# Side-chain replacements in a minibinder against an archaeal HAD hydrolase-like protein

The target is a HAD hydrolase-like protein from Archaea.

Target sequence: MNTKVVALDIYGTLLPTKGNNIPRKGLESFLNNCKSEELILCTCSDGKIQEVKNDLLEAGIDLKCFNKYFEMPRQSADFIKQPKDPTIILNYYNLSPEELTVIGDREERDIAYARELGCNTILVPEYKIPEDKDNFDLSKLEIK

Starting binder sequence: MTFDELLREWEYADDDEPERIEAAMRAIIELGDVAQGAEAFRRMSRAARYYEGSPKPSPEHKREYRALLREIAEKAAGNPDAARRAREFFAQ

Modelled complex:
């Protein structure tokens, strides 16, 4: 394993995009596994940091699990094609790309640019509503 | 339709169904209930950035979503928590 930092998308990945803030299946186990492997966790969200923290807290997630809360800027008039920029994270932690794993639910927004830069990437299906049968389990993720 | 049914319509609409999203939001505005509007604003403002980042809806539909959010916030302004959330959301 070469990963030192895991950057986590929030809405659609850990918390639902539309439903009440019920954490996705396996989130607690996933966070504990990352801690036991001494991985640094950070958030990589489009949400305002205060809103992200409030939603995580409402969901019962310990805010101290995350070393840093990154808010990703939107500077293009074309909202559709602006990817999140993992170089902000790489520079903050002084990482080579292979030392960062990026996890998110949107190929174009979360994953494709990180993959192009040489980061490890994990694409998950959108977590939309807790009441839907979500067969995805975050505890099954393997960080490489 | 009841508030719960309208909220469920909004929840289950996909980003490529913006007319369905907007219809639910407009119907909630017409109900005019402060507490229901406050709950709608809480849910729908949280989803706004995710929707704005989606490639599926047109820029016009993204602007309409934000405009409808403002109308919901106005209807819910009698609720102090909703008023605070609206100030924070629209301040960026």
């Amino acid at each position: 394993m070469n990963t030192k930092v895991v950057a986590l998308d929030i809405y659609g990945t850990l918390l639902p995009t539309k439903g009440n803030n019920i954490p996705r299946k396996g989130l607690e186990s996933f966070l504990n596994n990352c801690k036991s492997e001494e991985l640094i966790l950070c958030t990589c969200s489009d949400g305002k940091i205060q809103e992200v923290k409030n939603d995580l807290l409402e969901a019962g997630i310990d805010l101290k699990c995350f070393n840093k809360y990154f808010e990703m800027p939107r500077q293009s008039a074309d909202f559709i094609k602006q990817p999140k920029d993992p170089t902000i994270i790489l520079n903050y932690y002084n990482l080579s790309p292979e030392e960062l794993t990026v996890i998110g639910d949107r190929e174009e927004r979360d994953i494709a640019y990180a993959r192009e830069l040489g980061c490890n990437t994990i694409l998950v299906p959108e977590y939309k509503i807790p009441e839907d049968k979500d067969n995805f389990d975050l505890s099954k993720l393997e960080i490489k | 339709m009841t508030f719960d049914e309208l909220l469920r319509e909004w929840e289950y609409a996909d980003d490529d169904e913006p007319e369905r999203i907007e219809a639910a939001m407009r119907a909630i505005i017409e109900l005019g209930d402060v507490a229901q509007g406050a709950e709608a604003f809480r849910r729908m403002s949280r989803a706004a950035r995710y929707y704005e980042g989606s490639p599926k809806p047109s820029p016009e539909h993204k602007r309409e979503y934000r405009a409808l959010l403002r109308e919901i916030a106005e209807k819910a302004a009698g609720n102090p928590d909703a008023a605070r959330r609206a100030r924070e959301f629209f301040a960026q």

All structures and outcomes described here come from computation, and none has been measured in the laboratory.

## Trial 1: Glu39Gln

Binder Glu39, in helix 3, only grazes target Asn20. With glutamine in its place, predicted affinity decreases sharply. No reliable binding pose emerges, which so faint a contact does not explain.

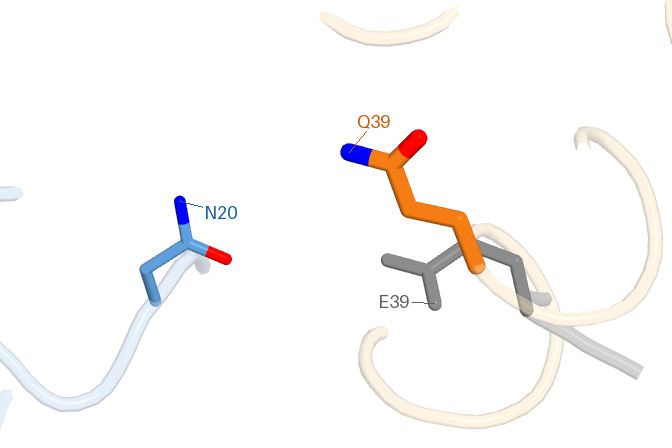
Glu39Gln beside target Asn20, with the old side chain gray, the new one orange and target residues blue. In every panel, a dashed line is a polar contact in that particular model; a bond that most other predictions lack is treated as absent in the text.

## Trial 2: Glu11Leu

Leucine replaces binder Glu11, which rests against target Ile129 from helix 1. The replacement is expected to hurt greatly. Leucine touches target Ile129 and Lys18, and its backbone hydrogen-bonds to the latter, but the binder shifts and loses hydrogen bonds to target Lys128 and Asp105. A nonpolar group may suit this lysine-flanked site poorly.

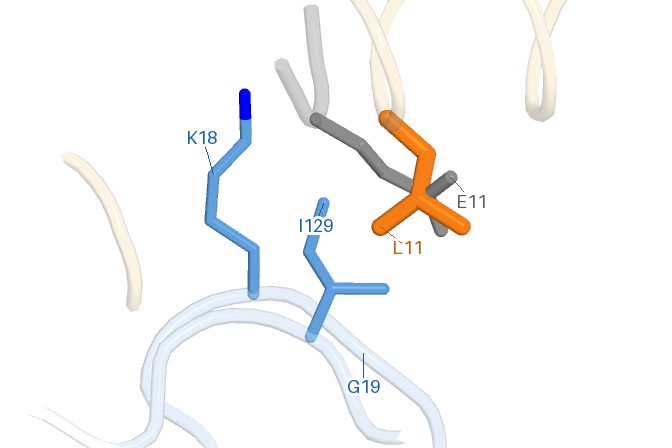
Glu11Leu with target Lys18, Gly19 and Ile129.

## Trial 3: Tyr12Arg

Binder Tyr12, in helix 1, lies against target Ile129 and Asp132 while its backbone hydrogen-bonds to target Lys128. Predicted affinity increases with arginine, and this variant becomes the current lead. Arginine preserves the Lys128 and Ile129 contacts and forms a salt bridge with Asp132, so charge pairing probably accounts for the gain.

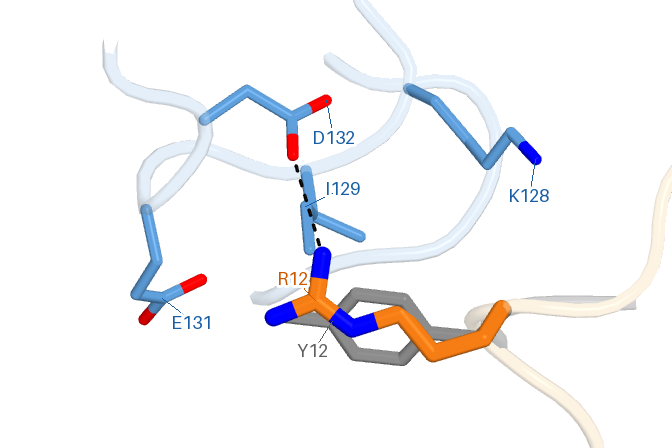
Tyr12Arg with target Lys128, Ile129, Glu131 and Asp132.

## Trial 4: Glu11Ala

Binder Glu11, still against target Ile129, is shortened to alanine. Predicted affinity decreases steeply relative to the current lead. Alanine gives up Ile129 for packing and a backbone hydrogen bond with target Lys18. As with leucine, these new contacts apparently cannot make up for removing a polar side chain.

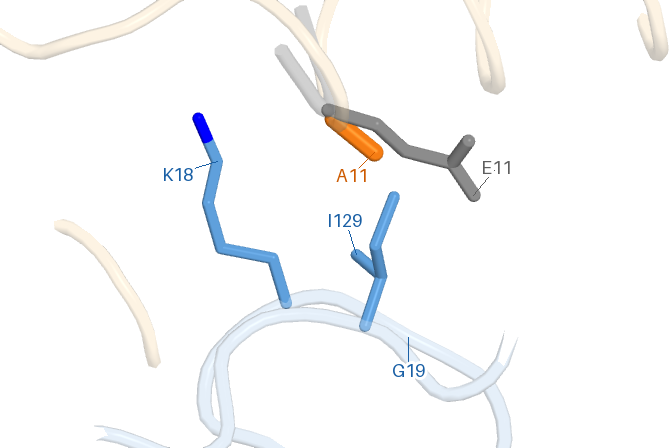
Glu11Ala with target Lys18, Gly19 and Ile129.

## Trial 5: Arg49Tyr

In helix 3, binder Arg49 forms a salt bridge with target Glu51 and touches target Gly47, Lys48 and the similarly charged Arg74. Tyrosine here is expected to hurt. It hydrogen-bonds to Arg74 and meets target Phe79, but the salt bridge disappears and the pose moves, breaking hydrogen bonds to the target backbone at Lys18 and Gly19. These losses may outweigh any relief from repulsion.

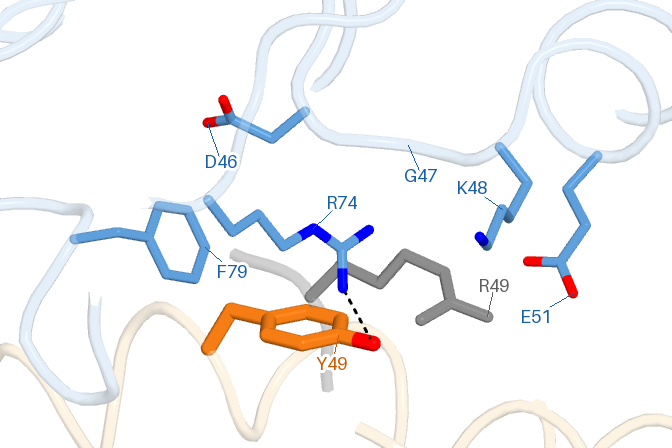
Arg49Tyr among target Gly47, Lys48, Glu51, Arg74 and Phe79.

## Trial 6: Ala47Gln + Arg49His + Ser54Leu

Histidine replaces binder Arg49, the partner of target Glu51. Glutamine replaces Ala47 in helix 3, which skims target Thr17 and Lys18, and leucine replaces loop residue Ser54, which skims target Arg106. Together they bring a large decrease in predicted affinity. The binder cannot be placed with confidence; the missing salt bridge may contribute, but the replacements cannot be judged separately.

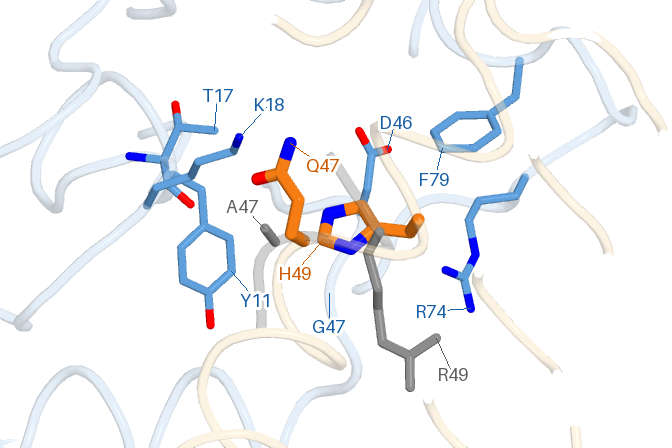
Arg49His and Ala47Gln amid target residues including Thr17, Lys18, Gly47 and Arg74.

## Trial 7: Arg46Val + Glu52Gly + Pro55Leu

This trial puts valine, glycine and leucine at binder positions 46, 52 and 55. Arg46 in helix 3 contacts target Tyr11, Asn21 and Asp55 and hydrogen-bonds to the backbone of target Gly19. Binder Glu52 brushes target Gln75, Ser76 and Phe79, and Pro55 in the following loop leans on target Lys81.

The combination is expected to hurt severely. No dependable pose remains, perhaps because valine lacks arginine's reach or glycine loosens the helix.

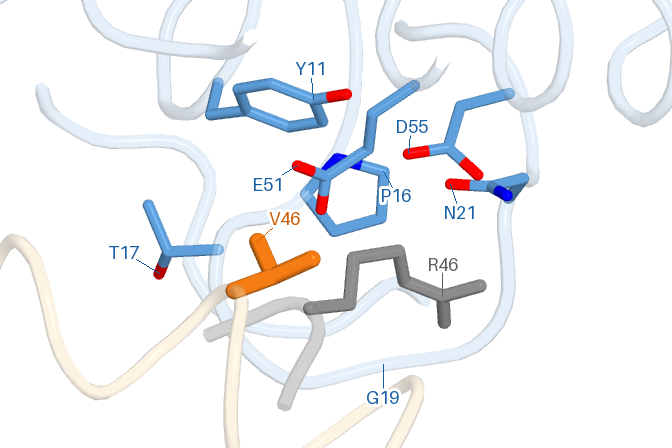
Arg46Val with target residues including Tyr11, Gly19, Asn21 and Asp55.

## Trial 8: Glu88Gln

Binder Glu88, in helix 5, makes marginal contact with target Lys48. Changing it to glutamine decreases predicted affinity greatly and leaves the pose uncertain. Longer-range attraction to the lysine may be lost, though the contacts do not explain so large an effect.

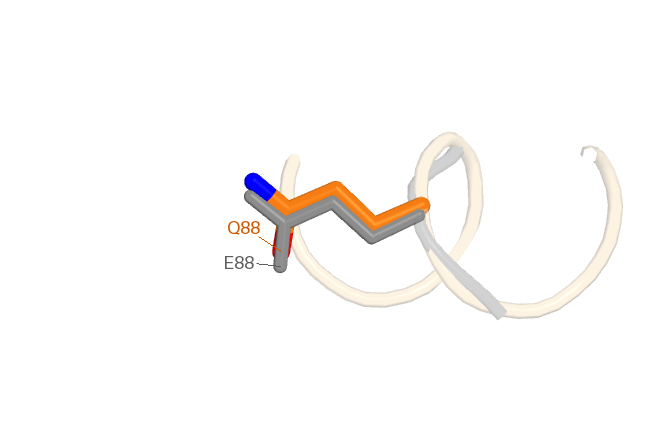
Glu88Gln laid onto the earlier design's pose, with no target residue near enough to draw.

## Trial 9: Pro55Lys

Lysine takes the place of binder Pro55, which sits against target Lys81. A large decrease in predicted affinity follows. The new side chain finds no lasting partner, and binder Arg49 loses its salt bridge to target Glu51. Repulsion from Lys81 is a plausible cause.

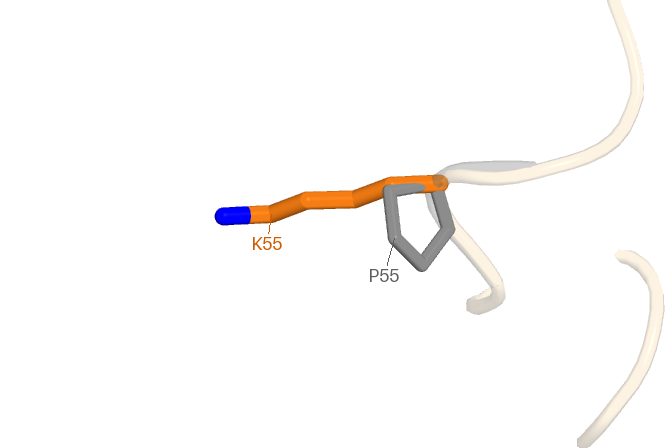
Pro55Lys with the old binder laid onto the new pose and no target residue close enough to show.

## Trial 10: Tyr50Gln

Binder Tyr50, in helix 3, nestles among target Tyr11, Thr17, Asp105, Arg106 and Glu126. Its side chain hydrogen-bonds to Asp105 and its backbone to Arg106. Glutamine is expected to hurt badly here. No convincing complex results, possibly because the shorter side chain cannot fill the site and reach Asp105.

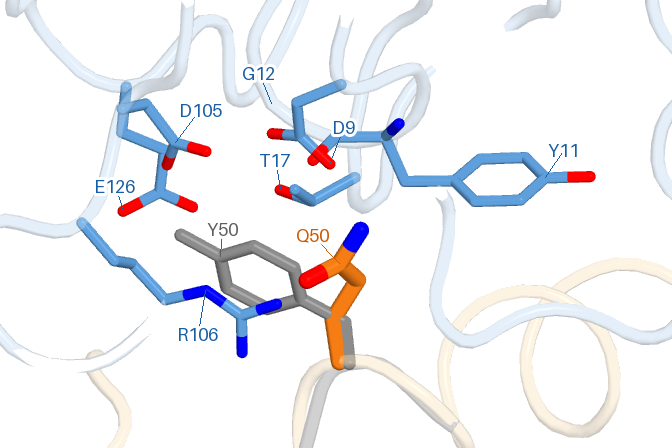
Tyr50Gln laid onto the earlier design's pose, near target Tyr11, Thr17, Asp105, Arg106 and Glu126.

## Trial 11: Arg43Ser

From helix 3, binder Arg43 lies along a target loop, touching Gly19 and hydrogen-bonding to Asn20 and the backbone of Lys18. With serine, predicted affinity decreases sharply. The pose becomes unreliable, which could reflect serine's small size and weak support for a helix as much as the lost bonds.

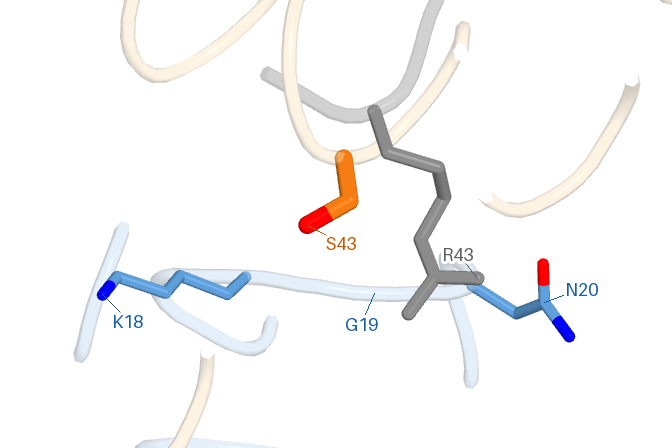
Arg43Ser with target Lys18, Gly19 and Asn20.

## Trial 12: Glu11Gln + Arg43Val + Arg63Lys

Binder Glu11, against target Ile129, becomes glutamine, and Arg43, along the target's Lys18 loop, becomes valine. Lysine replaces Arg63 in helix 4, which touches target Ala77 and pairs with target Asp78. Predicted affinity is essentially unchanged, and the current lead stays.

Gln11 retains Ile129 and hydrogen-bonds to the Lys18 backbone, while Val43 hardly reaches the target and Lys63 has no steady partner. Glutamine may be supplying the bond that Arg43 gives up, although this is not tested alone.

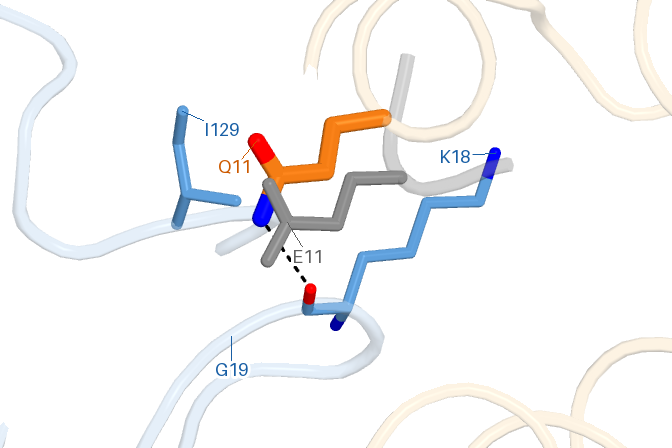
Glu11Gln with target Lys18, Gly19 and Ile129.

## Trial 13: Pro55Asp

Binder Pro55, the loop residue against target Lys81, becomes aspartate. This replacement is expected to help, and it joins Tyr12Arg in the current lead. The aspartate forms a salt bridge with Lys81, which seems to outweigh the like charge of nearby target Glu108. Elsewhere, binder Arg46 gains a hydrogen bond to target Asn21 and a salt bridge to the target's own Asp55.

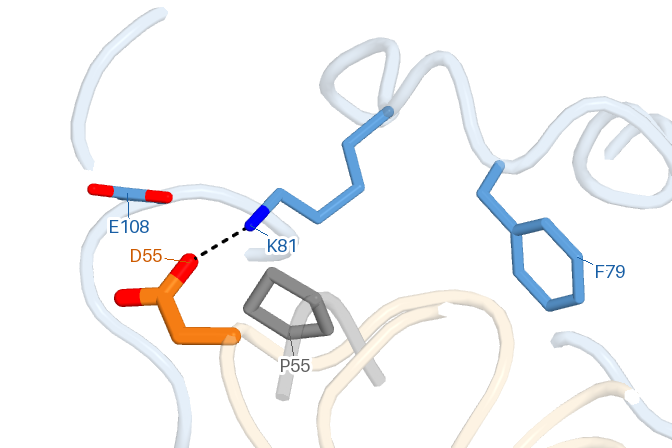
Pro55Asp with target Phe79, Lys81 and Glu108.

## Trial 14: Arg63Lys

Binder Arg63 now rests on target Phe79. Exchanging it for lysine leaves predicted affinity about level, so the current lead keeps arginine. Lysine makes no persistent target contact, suggesting that this packing contributes little.

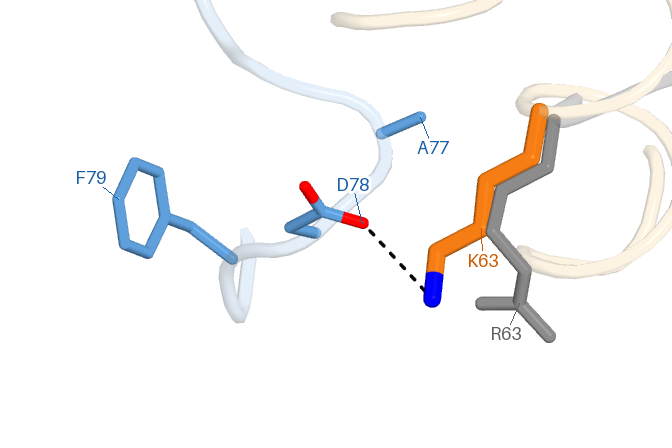
Arg63Lys with target Ala77, Asp78 and Phe79.

## Trial 15: Glu11Asp + Ile21Met + Tyr50Lys

Aspartate replaces binder Glu11, now only loosely touching target Lys18, Gly19, Lys128 and Ile129. Methionine replaces Ile21 in helix 2, which grazes target Lys18, and lysine replaces Tyr50, the hydrogen-bond partner of target Asp105. Predicted affinity increases, and all three enter the current lead.

Lys50 forms a salt bridge with Asp105, hydrogen-bonds to the backbone of target Tyr11 and keeps its backbone bond to target Arg106 despite their shared charge. Binder Asp11 and Met21 remain peripheral. A long, positive side chain plausibly suits the acidic site, but the gain belongs to the set as a whole.

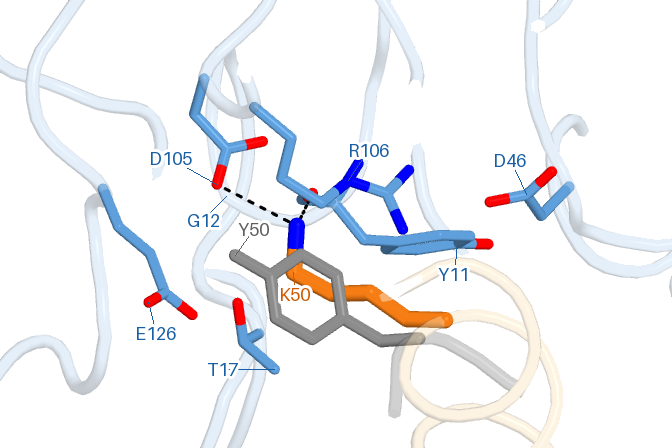
Tyr50Lys among target Tyr11, Thr17, Asp105, Arg106 and Glu126.

## Trial 16: Ala13Gly

The backbone of binder Ala13, in the loop after helix 1, hydrogen-bonds to target Lys18. Trimming it to glycine is expected to hurt greatly. That bond survives, and contacts elsewhere are both gained and lost, offering no clear explanation. Added loop flexibility may be the cost.

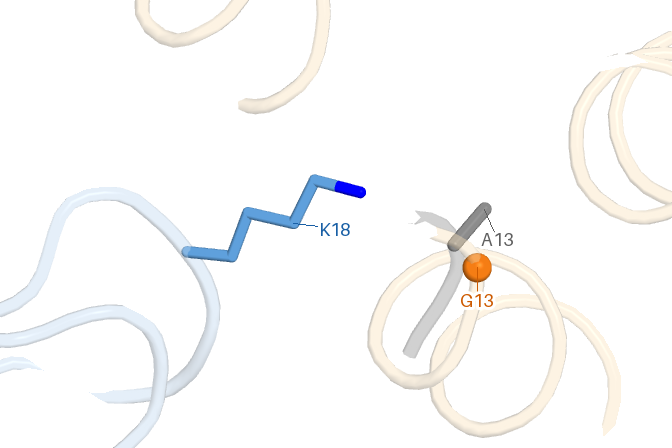
Ala13Gly beside target Lys18.

## Trial 17: Arg42Leu + Tyr51Glu + Asp55Glu

In binder helix 3, leucine replaces Arg42, which brushes target Asp55, and glutamate replaces Tyr51, which hydrogen-bonds to target Lys18. Binder Asp55, paired with target Lys81, lengthens to glutamate. Predicted affinity decreases steeply, and the current lead stands. With no trustworthy pose and simultaneous replacements, the cause remains unresolved.

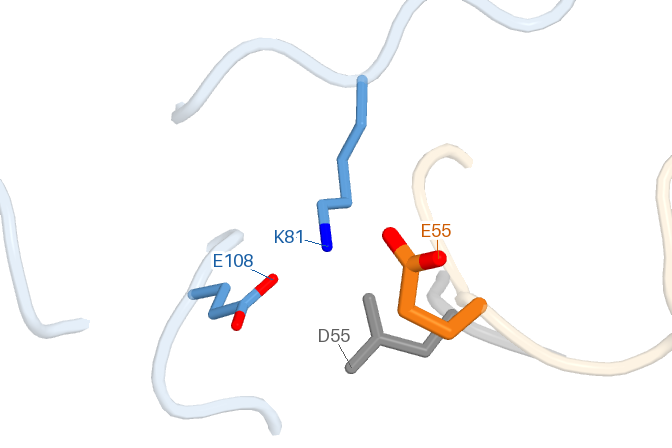
Binder Asp55Glu laid onto the earlier design's pose, with target Lys81 and Glu108.

## The resulting design: Glu11Asp + Tyr12Arg + Ile21Met + Tyr50Lys + Pro55Asp

The best design overall comes from trial 15. Its interface is confidently modelled, and its predicted affinity is far above that of the starting binder.

Final binder sequence: MTFDELLREWDRADDDEPERMEAAMRAIIELGDVAQGAEAFRRMSRAARKYEGSDKPSPEHKREYRALLREIAEKAAGNPDAARRAREFFAQ

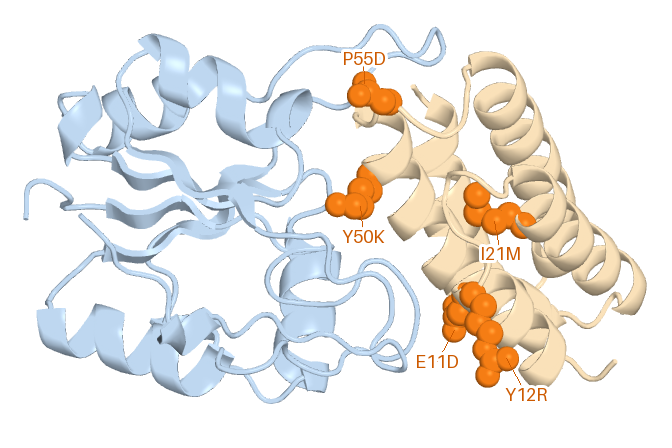
The whole final complex, with the target pale blue, the binder pale orange and side chains that differ from the start as orange spheres.

## What this target wants from a binder

The predictions favor an interface centered on binder helix 3, with long side chains reaching polar partners. Arg46 engages target Asp55, Asn21 and the nearby loop backbone. Arginine is preferred to tyrosine at binder position 49, and position 50 suits a residue that reaches target Asp105, either tyrosine or, in the combination tested, lysine.

Around this center, complementary charges are favored: arginine at binder position 12, near target Asp132, and aspartate at binder position 55, against target Lys81. Of these pairings, only the latter appears in the final model. Binder position 11 seems to want a polar side chain, while position 63 accepts arginine or lysine.

The predictions disfavor leucine or alanine at binder position 11, glycine at 13, serine at 43, glutamine at 50 and lysine at 55. They also favor keeping binder Glu39 and Glu88, where glutamine is expected to hurt greatly even though both residues scarcely meet the target.